# Reading a nanobody interface with the RimO TRAM domain

The target is the TRAM domain of RimO, the ribosomal protein uS12 methylthiotransferase, from Gloeobacter violaceus.

Target sequence: ASQVGRVVPVLIEQENTQKKVWLGRSARFSPEIDGQVIVCGGAALNQLIPVRITAATPYDLCGEVFQ

Starting nanobody (VHH): QVQLVESGGGLVQAGGSLRLSCAASGRIDSDHIMGWYRQAPGKQRELVAAINRRGREAYGDFVKGRFTISRGNAKNTVYLQMNSLSVEDTAVYYCAAFDIKVLYKIRHGGPLLFYWGQGTQVTVSS

A model of the two together, with the target as the first chain:
């Protein structure tokens, strides 16, 4: 909840074309914690893009490109 | 075809200020997200600042209010005003542009175009 509304850099690692989302990780997650950022809308694979966080769960963040 | 050219880098003493400029080719305008990234030797490239098509600004946590991104009157130019510089800010600074017009046309997510400049060196001496 405290992350919602923040814009964070996300390294985009995968496109899921069936669900029309992108999967990435933020520098804010520890490598030992299984957390990811699910990005809706467009993104660029293998790029560090600015993402506005729109929702959070204990395991994942959701966001969209800072457009 | 799209070119981003940075200028304004150089050597500055700690505590000082520097203003970076980025000029984009005429196809880049306010419908593009533009931003600044930096990369120090041996480190990964990191986001410094971004400005979206509505003029909203976002900054990396390390900026801590010291830097300000802005667009020029021409809309294909962005600036980074860097104040209170420290040795840790030494890096190559890159301008970037991110084309989101495909989202509007197709109404769904898809691969977007991302453009990089050549970079400008900023060196902060103690």
């Amino acid at each position: 909840a405290s992350q919602v509304g923040r814009v964070v850099p996300v390294l985009i690692e995968q496109e899921n074309t069936q669900k029309k989302v992108w999967l990435g990780r933020s520098a804010r997650f520890s490598p030992e914690i299984d957390g990811q950022v699910i990005v809706c809308g467009g993104a660029a694979l293998n790029q560090l893009i600015p993402v506005r966080i729109t929702a959070a769960t204990p395991y994942d963040l959701c966001g969209e490109v800072f457009q | 075809q799209v070119q981003l050219v940075e200028s304004g880098g150089g050597l500055v003493q700690a505590g000082g200020s520097l203003r970076l400029s980025c000029a984009a080719s005429g196809r880049i305008d306010s419908d593009h997200i533009m931003g600044w990234y930096r990369q120090a030797p041996g480190k990964q490239r990191e986001l410094v600042a971004a400005i979206n098509r509505r003029g909203r600004e976002a900054y990396g946590d390390f900026v801590k209010g010291r830097f300000t991104i802005s667009r020029g009157n021409a809309k294909n130019t962005v600036y980074l005003q860097m104040n209170s510089l420290s040795v840790e800010d030494t890096a190559v600074y890159y301008c970037a542009a991110f084309d989101i017009k495909v989202l509007y046309k197709i109404r769904h997510g898809g691969p977007l175009l991302f453009y990089w400049g050549q970079g400008t060196q900023v060196t902060v001496s103690s």

The site combines strands, which carry target residues such as W22, I49, P50 and V65, with loops holding target G41 to A44, F66 and Q67. The nanobody meets it with all three CDRs and part of its framework. Numbering is sequential along each chain and follows no antibody scheme.

Every structure and outcome here is a model's prediction, and none is measured at the bench. Each mutant is built on the best design so far, the incumbent, and compared with it. All substitutions are in the binder.

## K105->Y

K105, in CDR3, has no lasting contact with the target. With tyrosine there, the mutant scores far below the starting design. The model cannot place it reliably, and the contacts do not explain why.

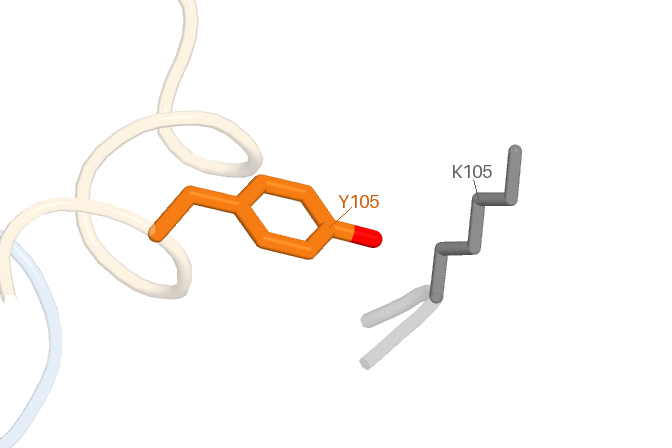
K105->Y on the earlier pose, with the old side chain gray and the new one orange; target residues, blue in close-ups, are too distant to appear. These views use one predicted model apiece and draw its polar contacts as dashes; a bond that most other predictions lack is treated as absent in the text.

## L103->W and G109->Y

Both CDR3 residues graze target G41 and G42, and L103 also brushes target Q67. The pair is predicted to be severely damaging. No dependable pose emerges. Two aromatic rings may be too bulky beside this target loop, though either alone could be responsible.

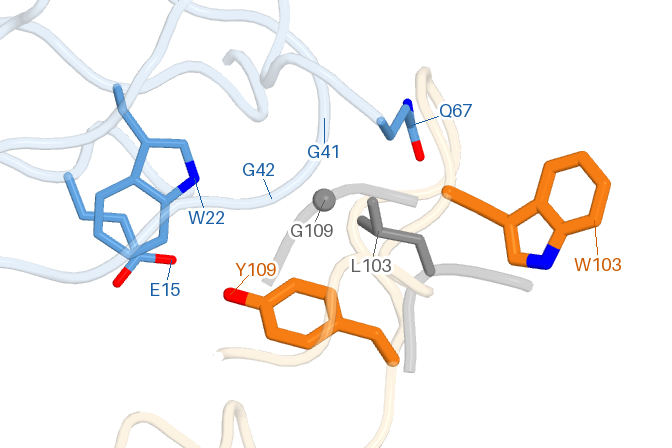
L103->W and G109->Y on the earlier pose, with target E15, W22, G41, G42 and Q67.

## N52->V and G110->M

N52, in CDR2, rests against target F66 and Q67 and hydrogen-bonds to the latter's backbone. G110, in CDR3, shares a backbone hydrogen bond with target A43. By the model, this mutant is far less likely to bind. Its placement is uncertain. Valine lacks asparagine's hydrogen-bonding amide, and methionine lacks glycine's backbone freedom, so either loss could matter.

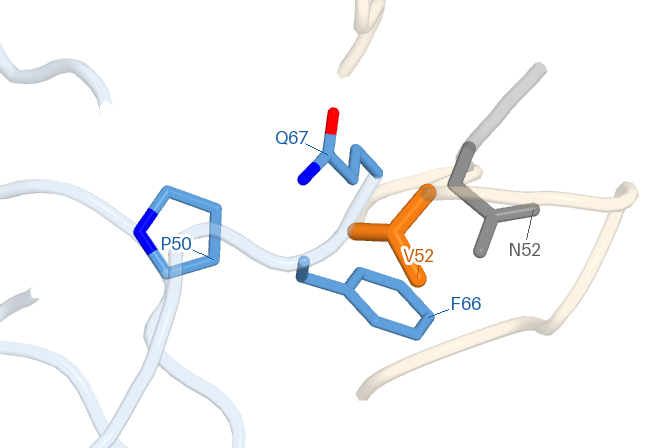
N52->V on the earlier pose, with target P50, F66 and Q67.

## A50->L and P111->A

A50, in CDR2, sits against target P50 and F66, while P111, in CDR3, lies on target W22. The mutant underperforms badly in silico and has no settled pose. Leucine may overfill a space suited to a methyl group, or alanine may cover the tryptophan too poorly.

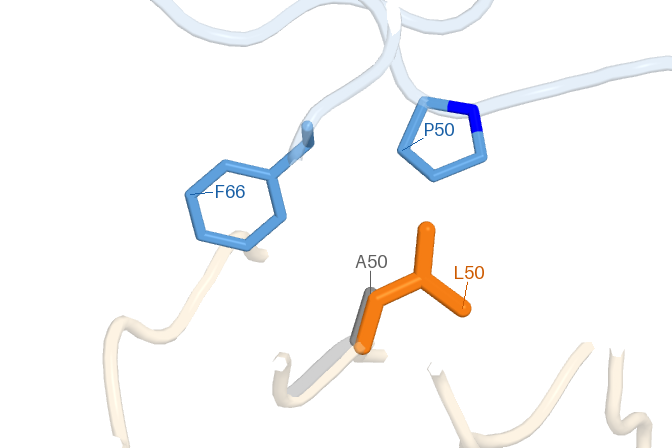
A50->L on the earlier pose, with target P50 and F66.

## I33->P and R53->Y

I33, in CDR1, contacts target F66 and Q67, and R53, in CDR2, only skims that glutamine. Together the substitutions are expected to reduce affinity sharply. The model finds no convincing complex. Proline might distort CDR1, but its effect cannot be separated from the tyrosine's.

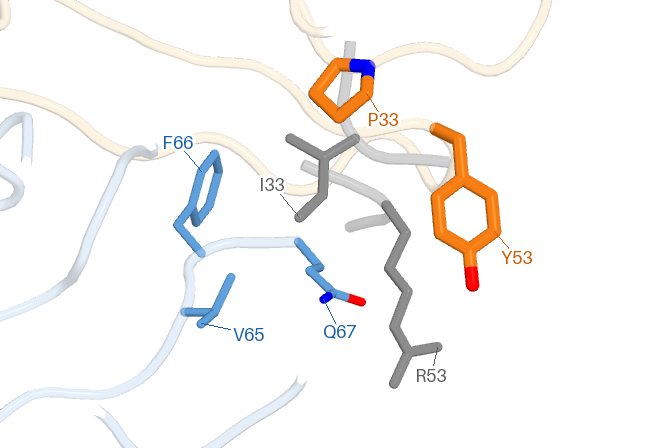
I33->P and R53->Y, with target V65, F66 and Q67.

## I100->V

I100, in CDR3, leans on target Q67. Shortening it to valine is predicted to be advantageous, and this mutant becomes the incumbent. V100 now contacts target V65 instead. Valine keeps the branched hydrocarbon character with one carbon fewer, which may let the loop settle against a nonpolar partner.

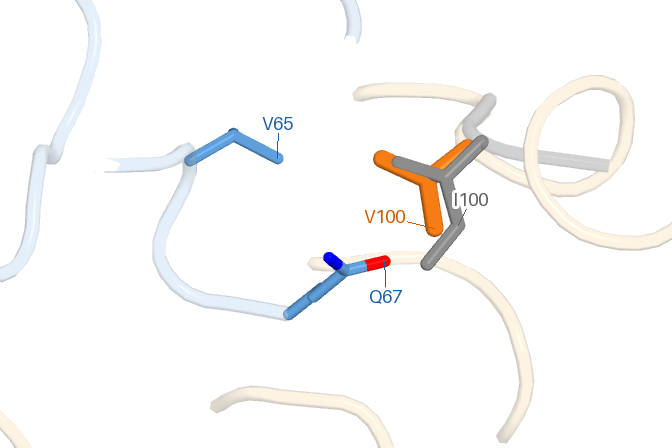
I100->V, with target V65 and Q67.

## N52->L and G110->F

Binder N52 still touches target F66 and hydrogen-bonds to target Q67, while binder G110 bonds to the backbone of target A43. The mutant scores far below the incumbent, with no reliable pose. Leucine is close to asparagine in shape but cannot supply its side-chain hydrogen bond, and phenylalanine may crowd the closely paired backbones.

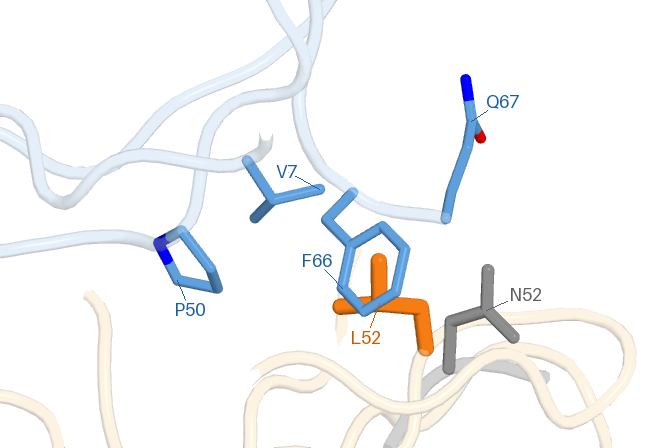
N52->L on the earlier pose, with target V7, P50, F66 and Q67.

## I33->F and R56->M

In the incumbent, I33 touches target V65, F66 and Q67, and R56, in CDR2, lies along target F66. The model rates this mutant much less likely to bind and leaves its position unresolved. A rigid ring may not fit where isoleucine does, although the methionine could also contribute.

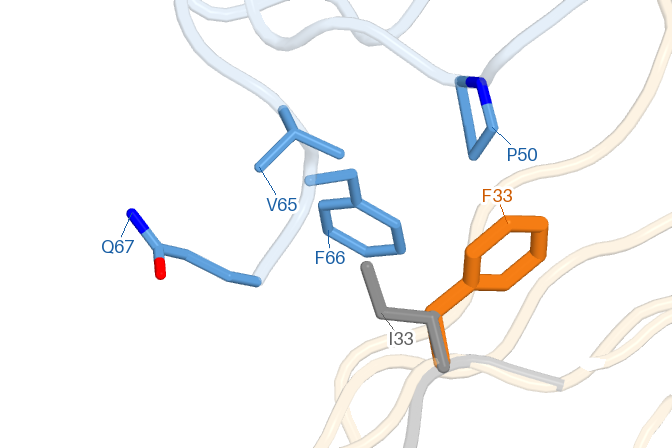
I33->F on the earlier pose, with target P50, V65, F66 and Q67.

## G109->R and L112->T

The backbone of binder G109 hydrogen-bonds to target W22. L112, also in CDR3, covers target G42 and A43 and pairs with the latter's backbone. These substitutions are predicted to be highly damaging, and no trustworthy pose results. Arginine may crowd the loop, while threonine offers less nonpolar surface than leucine.

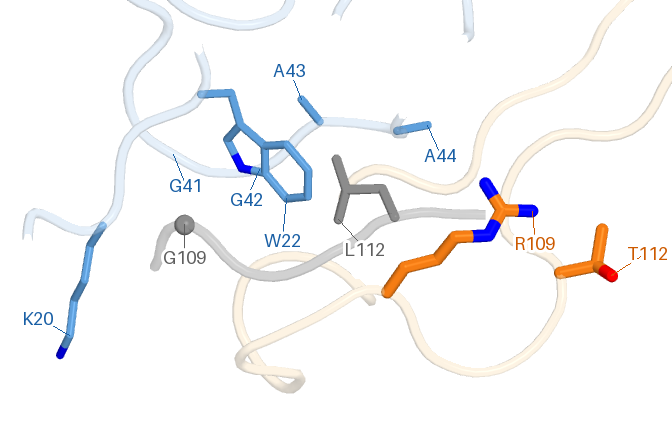
G109->R and L112->T on the earlier pose, with target K20, W22 and G41 to A44.

## N52->T

Binder N52 contacts target F66 and Q67, with a hydrogen bond to the Q67 backbone. Threonine here is expected to reduce affinity greatly. The model cannot seat the mutant with confidence, and this time the effect belongs to position 52 alone. Polarity is apparently not enough: the shorter, branched threonine probably cannot reproduce the amide's reach and geometry.

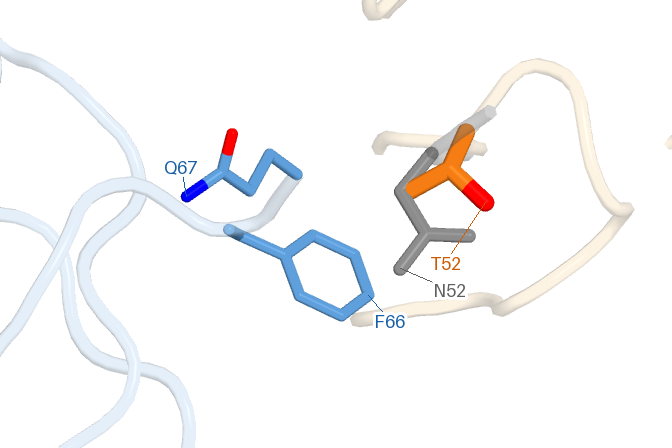
N52->T on the earlier pose, with target F66 and Q67.

## G110->E

Binder G110 meets target A43 backbone to backbone. The glutamate mutant underperforms heavily in silico and lacks a credible pose. A backbone bond can depend on residue identity: glycine probably permits a close approach or a turn that a side chain hinders.

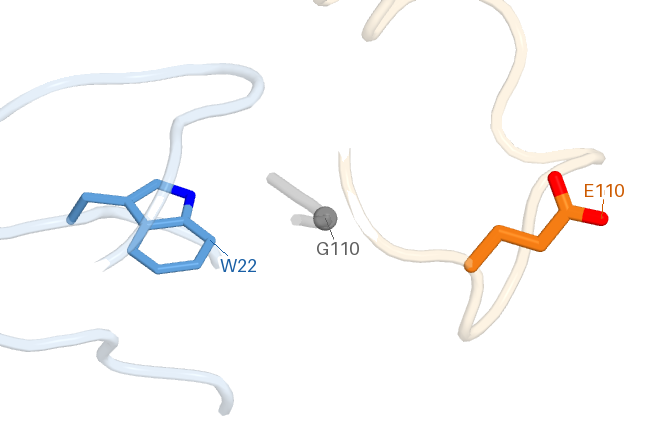
G110->E on the earlier pose, with target W22.

## R56->E and F98->Y

Binder R56 rests on target F66, and F98, in CDR3, sits among target A43, A44, I49 and V65. The mutant scores above the incumbent, so both substitutions are carried forward.

E56 keeps the F66 contact and forms a salt bridge with target R52, plausibly replacing repulsion with attraction. Y98 lies against target P50 and V65 and hydrogen-bonds to the backbone of target F66, a bond its added hydroxyl makes possible. Elsewhere, binder L112 gains target V65, while binder I33 loses target F66 and binder A50 loses target P50. Either new polar interaction could account for the gain.

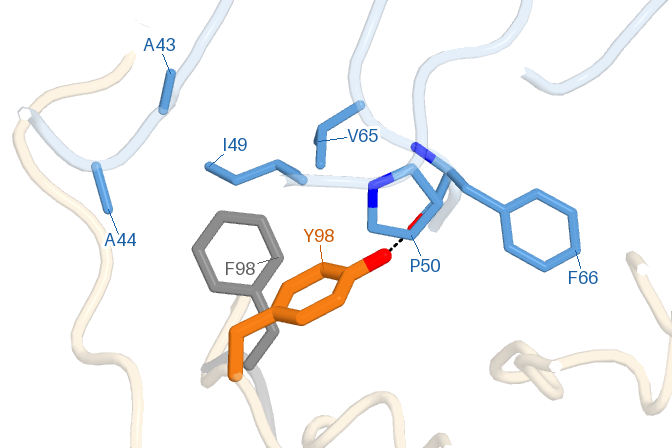
F98->Y, with target A43, A44, I49, P50, V65 and F66.

## L103->P

Binder L103 now rests against target G41. Proline is predicted to be damaging. It makes no persistent target contact, although binder V100 picks up target Q67. The cost may come from losing leucine's reach or from constraining the CDR3 backbone.

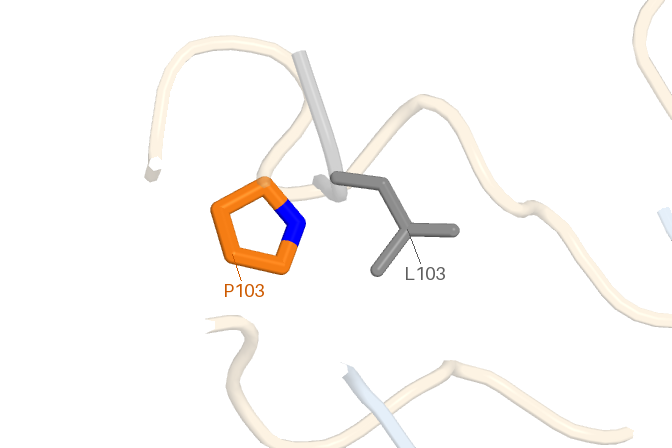
L103->P, with the earlier binder laid onto the mutant's pose and no target residue near enough to draw.

## A58->V and P111->R

A58, in CDR2, touches target V7 and F66, and binder P111 lies on target W22. This mutant outperforms the incumbent in silico and replaces it.

V58 keeps the same partners, perhaps filling the space between them more fully. R111 retains the W22 contact and adds a salt bridge with target E15. Arginine seems suited to this spot because its long side chain can lie along a ring while carrying a charge to an acid. Binder I33 regains target F66, binder V100 gains target Q67, and binder Y98 trades target V65 for I49. Neither substitution can be credited separately.

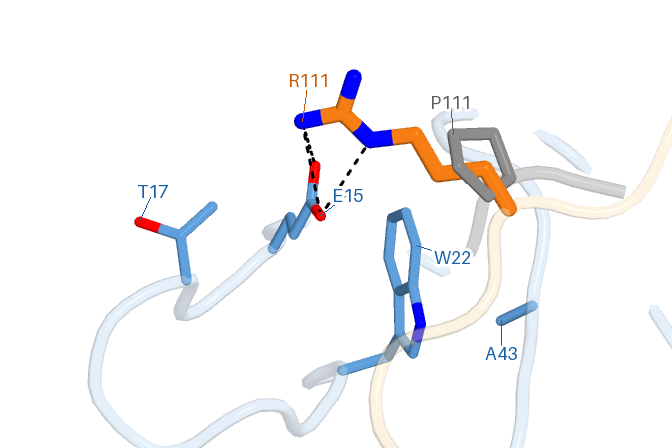
P111->R, with target E15, T17, W22 and A43.

## I33->T and G110->R

Binder I33 contacts target F66 and Q67. The backbone of binder G110 now hydrogen-bonds to target W22 and to the backbones of target G41 and A43. By the model, the mutant is less likely to bind.

T33 keeps only F66, and R110 merely grazes the target, without glycine's bonds. Neighbouring G109 loses its backbone bonds to target K20 and G41, and binder Y98 shifts from target I49 to V65. The arginine probably pushes this stretch of CDR3 out of position.

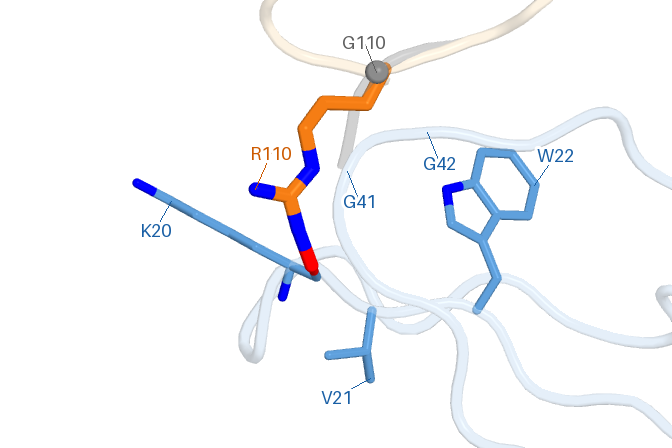
G110->R, with target K20, V21, W22, G41 and G42.

## L103->P and F114->M

Binder L103 touches target G41, and F114, in CDR3, covers target Q47 and I49. The mutant scores far below the incumbent and cannot be placed reliably. Proline alone costs less in the preceding incumbent, which suggests that replacing the flat ring with flexible methionine adds to the harm.

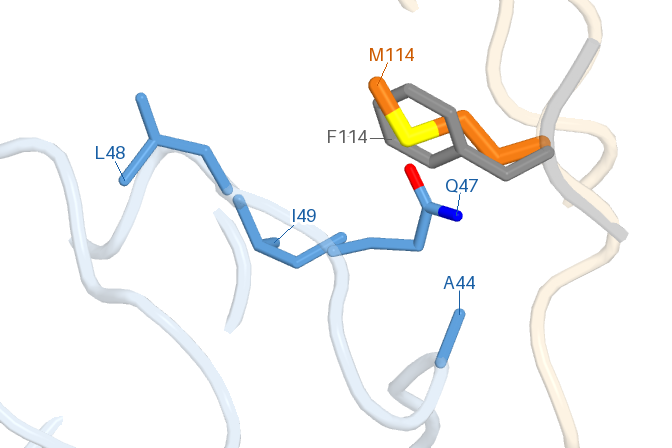
F114->M, with target A44, Q47, L48 and I49.

## I33->T

Binder I33 sits against target F66 and Q67. Threonine on its own is expected to reduce affinity. T33 touches F66 and gains a hydrogen bond to its backbone, but loses Q67. Binder G109 again loses its bonds to target K20 and G41, so that loss does not require a change at position 110. The new hydrogen bond apparently fails to repay the contacts given up.

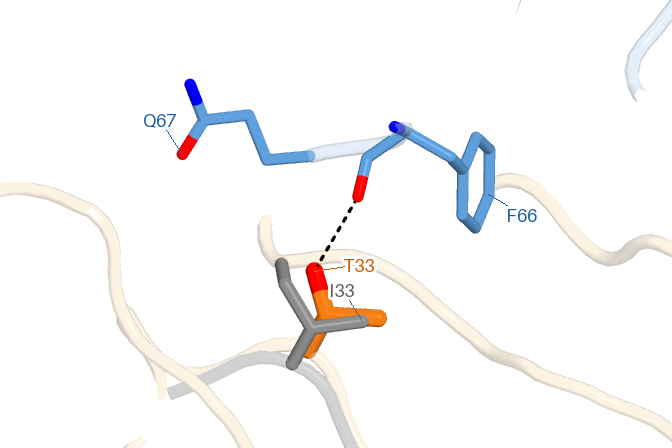
I33->T, with target F66 and Q67.

## N52->I and G110->T

Binder N52 touches target F66 and bonds to target Q67, while the backbone of binder G110 bonds to target W22, G41 and A43. The combination is predicted to be very damaging, and no clear pose is found. Both branched replacements plausibly disrupt hydrogen bonding, in line with the single substitutions at these positions.

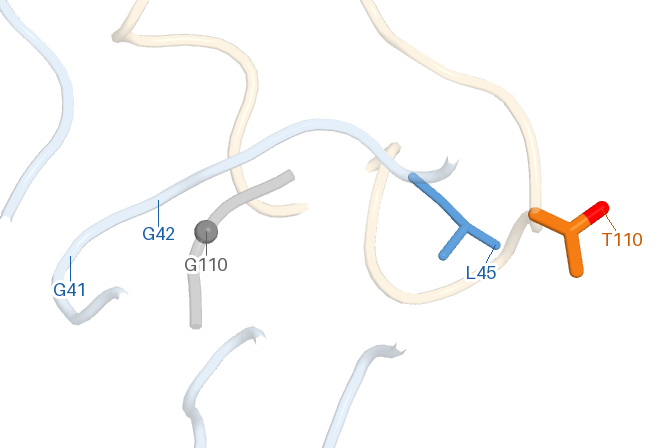
G110->T on the earlier pose, with target G41, G42 and L45.

## G110->R and F114->M

Binder G110 holds target W22, G41 and A43 through its backbone, and binder F114 lies over target Q47 and I49. In silico, the mutant underperforms by a wide margin.

M114 keeps both partners, but R110 makes only glancing contacts, and binder G109 loses its bonds to target K20 and G41. Binder L47 gains target P50, and binder Y98 exchanges target I49 for V65. Lost backbone bonding is a likely cause, though methionine may also fit less well than the ring.

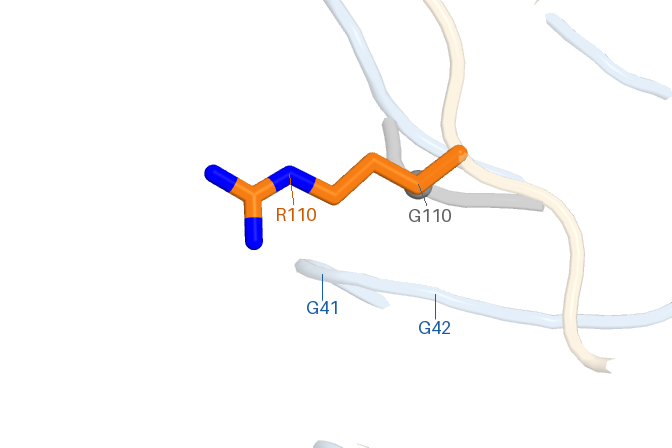
G110->R, with target G41 and G42.

## The resulting design

The best design carries R56->E, A58->V, F98->Y, I100->V and P111->R. It scores far above the start, and its interface is predicted with confidence.

Final sequence: QVQLVESGGGLVQAGGSLRLSCAASGRIDSDHIMGWYRQAPGKQRELVAAINRRGEEVYGDFVKGRFTISRGNAKNTVYLQMNSLSVEDTAVYYCAAYDVKVLYKIRHGGRLLFYWGQGTQVTVSS

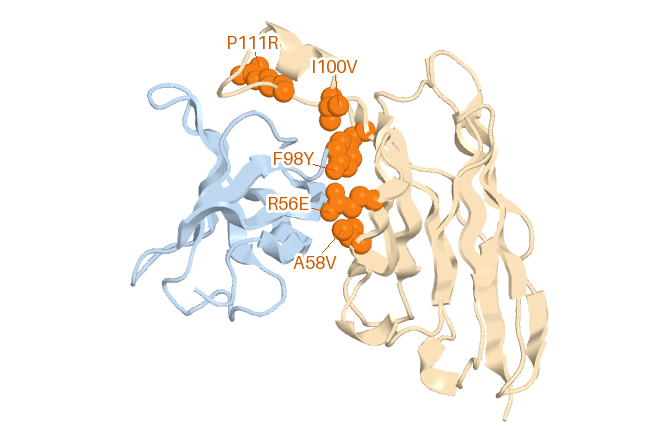
The whole final complex, with the target pale blue, the binder pale orange and side chains that differ from the start as orange spheres.

## What this target wants from a binder

Around target F66 and Q67, the predictions favor compact nonpolar binder residues (I33, A50, V58 and V100) together with side chains that hydrogen-bond to the target backbone, namely the amide of N52 and the hydroxyl of Y98.

Along target G41 to A43, they favor close backbone pairing through binder G109, G110 and L112, with the clearest case for glycine at 110. Binder L103 and F114 add nonpolar contact. In the framework, Y37, L47, D61 and W116 meet target L48, P9, R28 and Q47 respectively, though no mutant tests them.

The favored charges are complementary: an acid at binder 56 for target R52, and a long basic side chain at binder 111 for target E15 and W22. The evidence for these, as for V58 and Y98, comes only from paired substitutions.

The predictions argue against replacing binder N52, adding a side chain at 110, or placing threonine at 33, proline at 103 or tyrosine at 105. Extra bulk at binder 33, 50 or 109 and methionine at 114 also look unfavorable, but are seen only alongside other changes.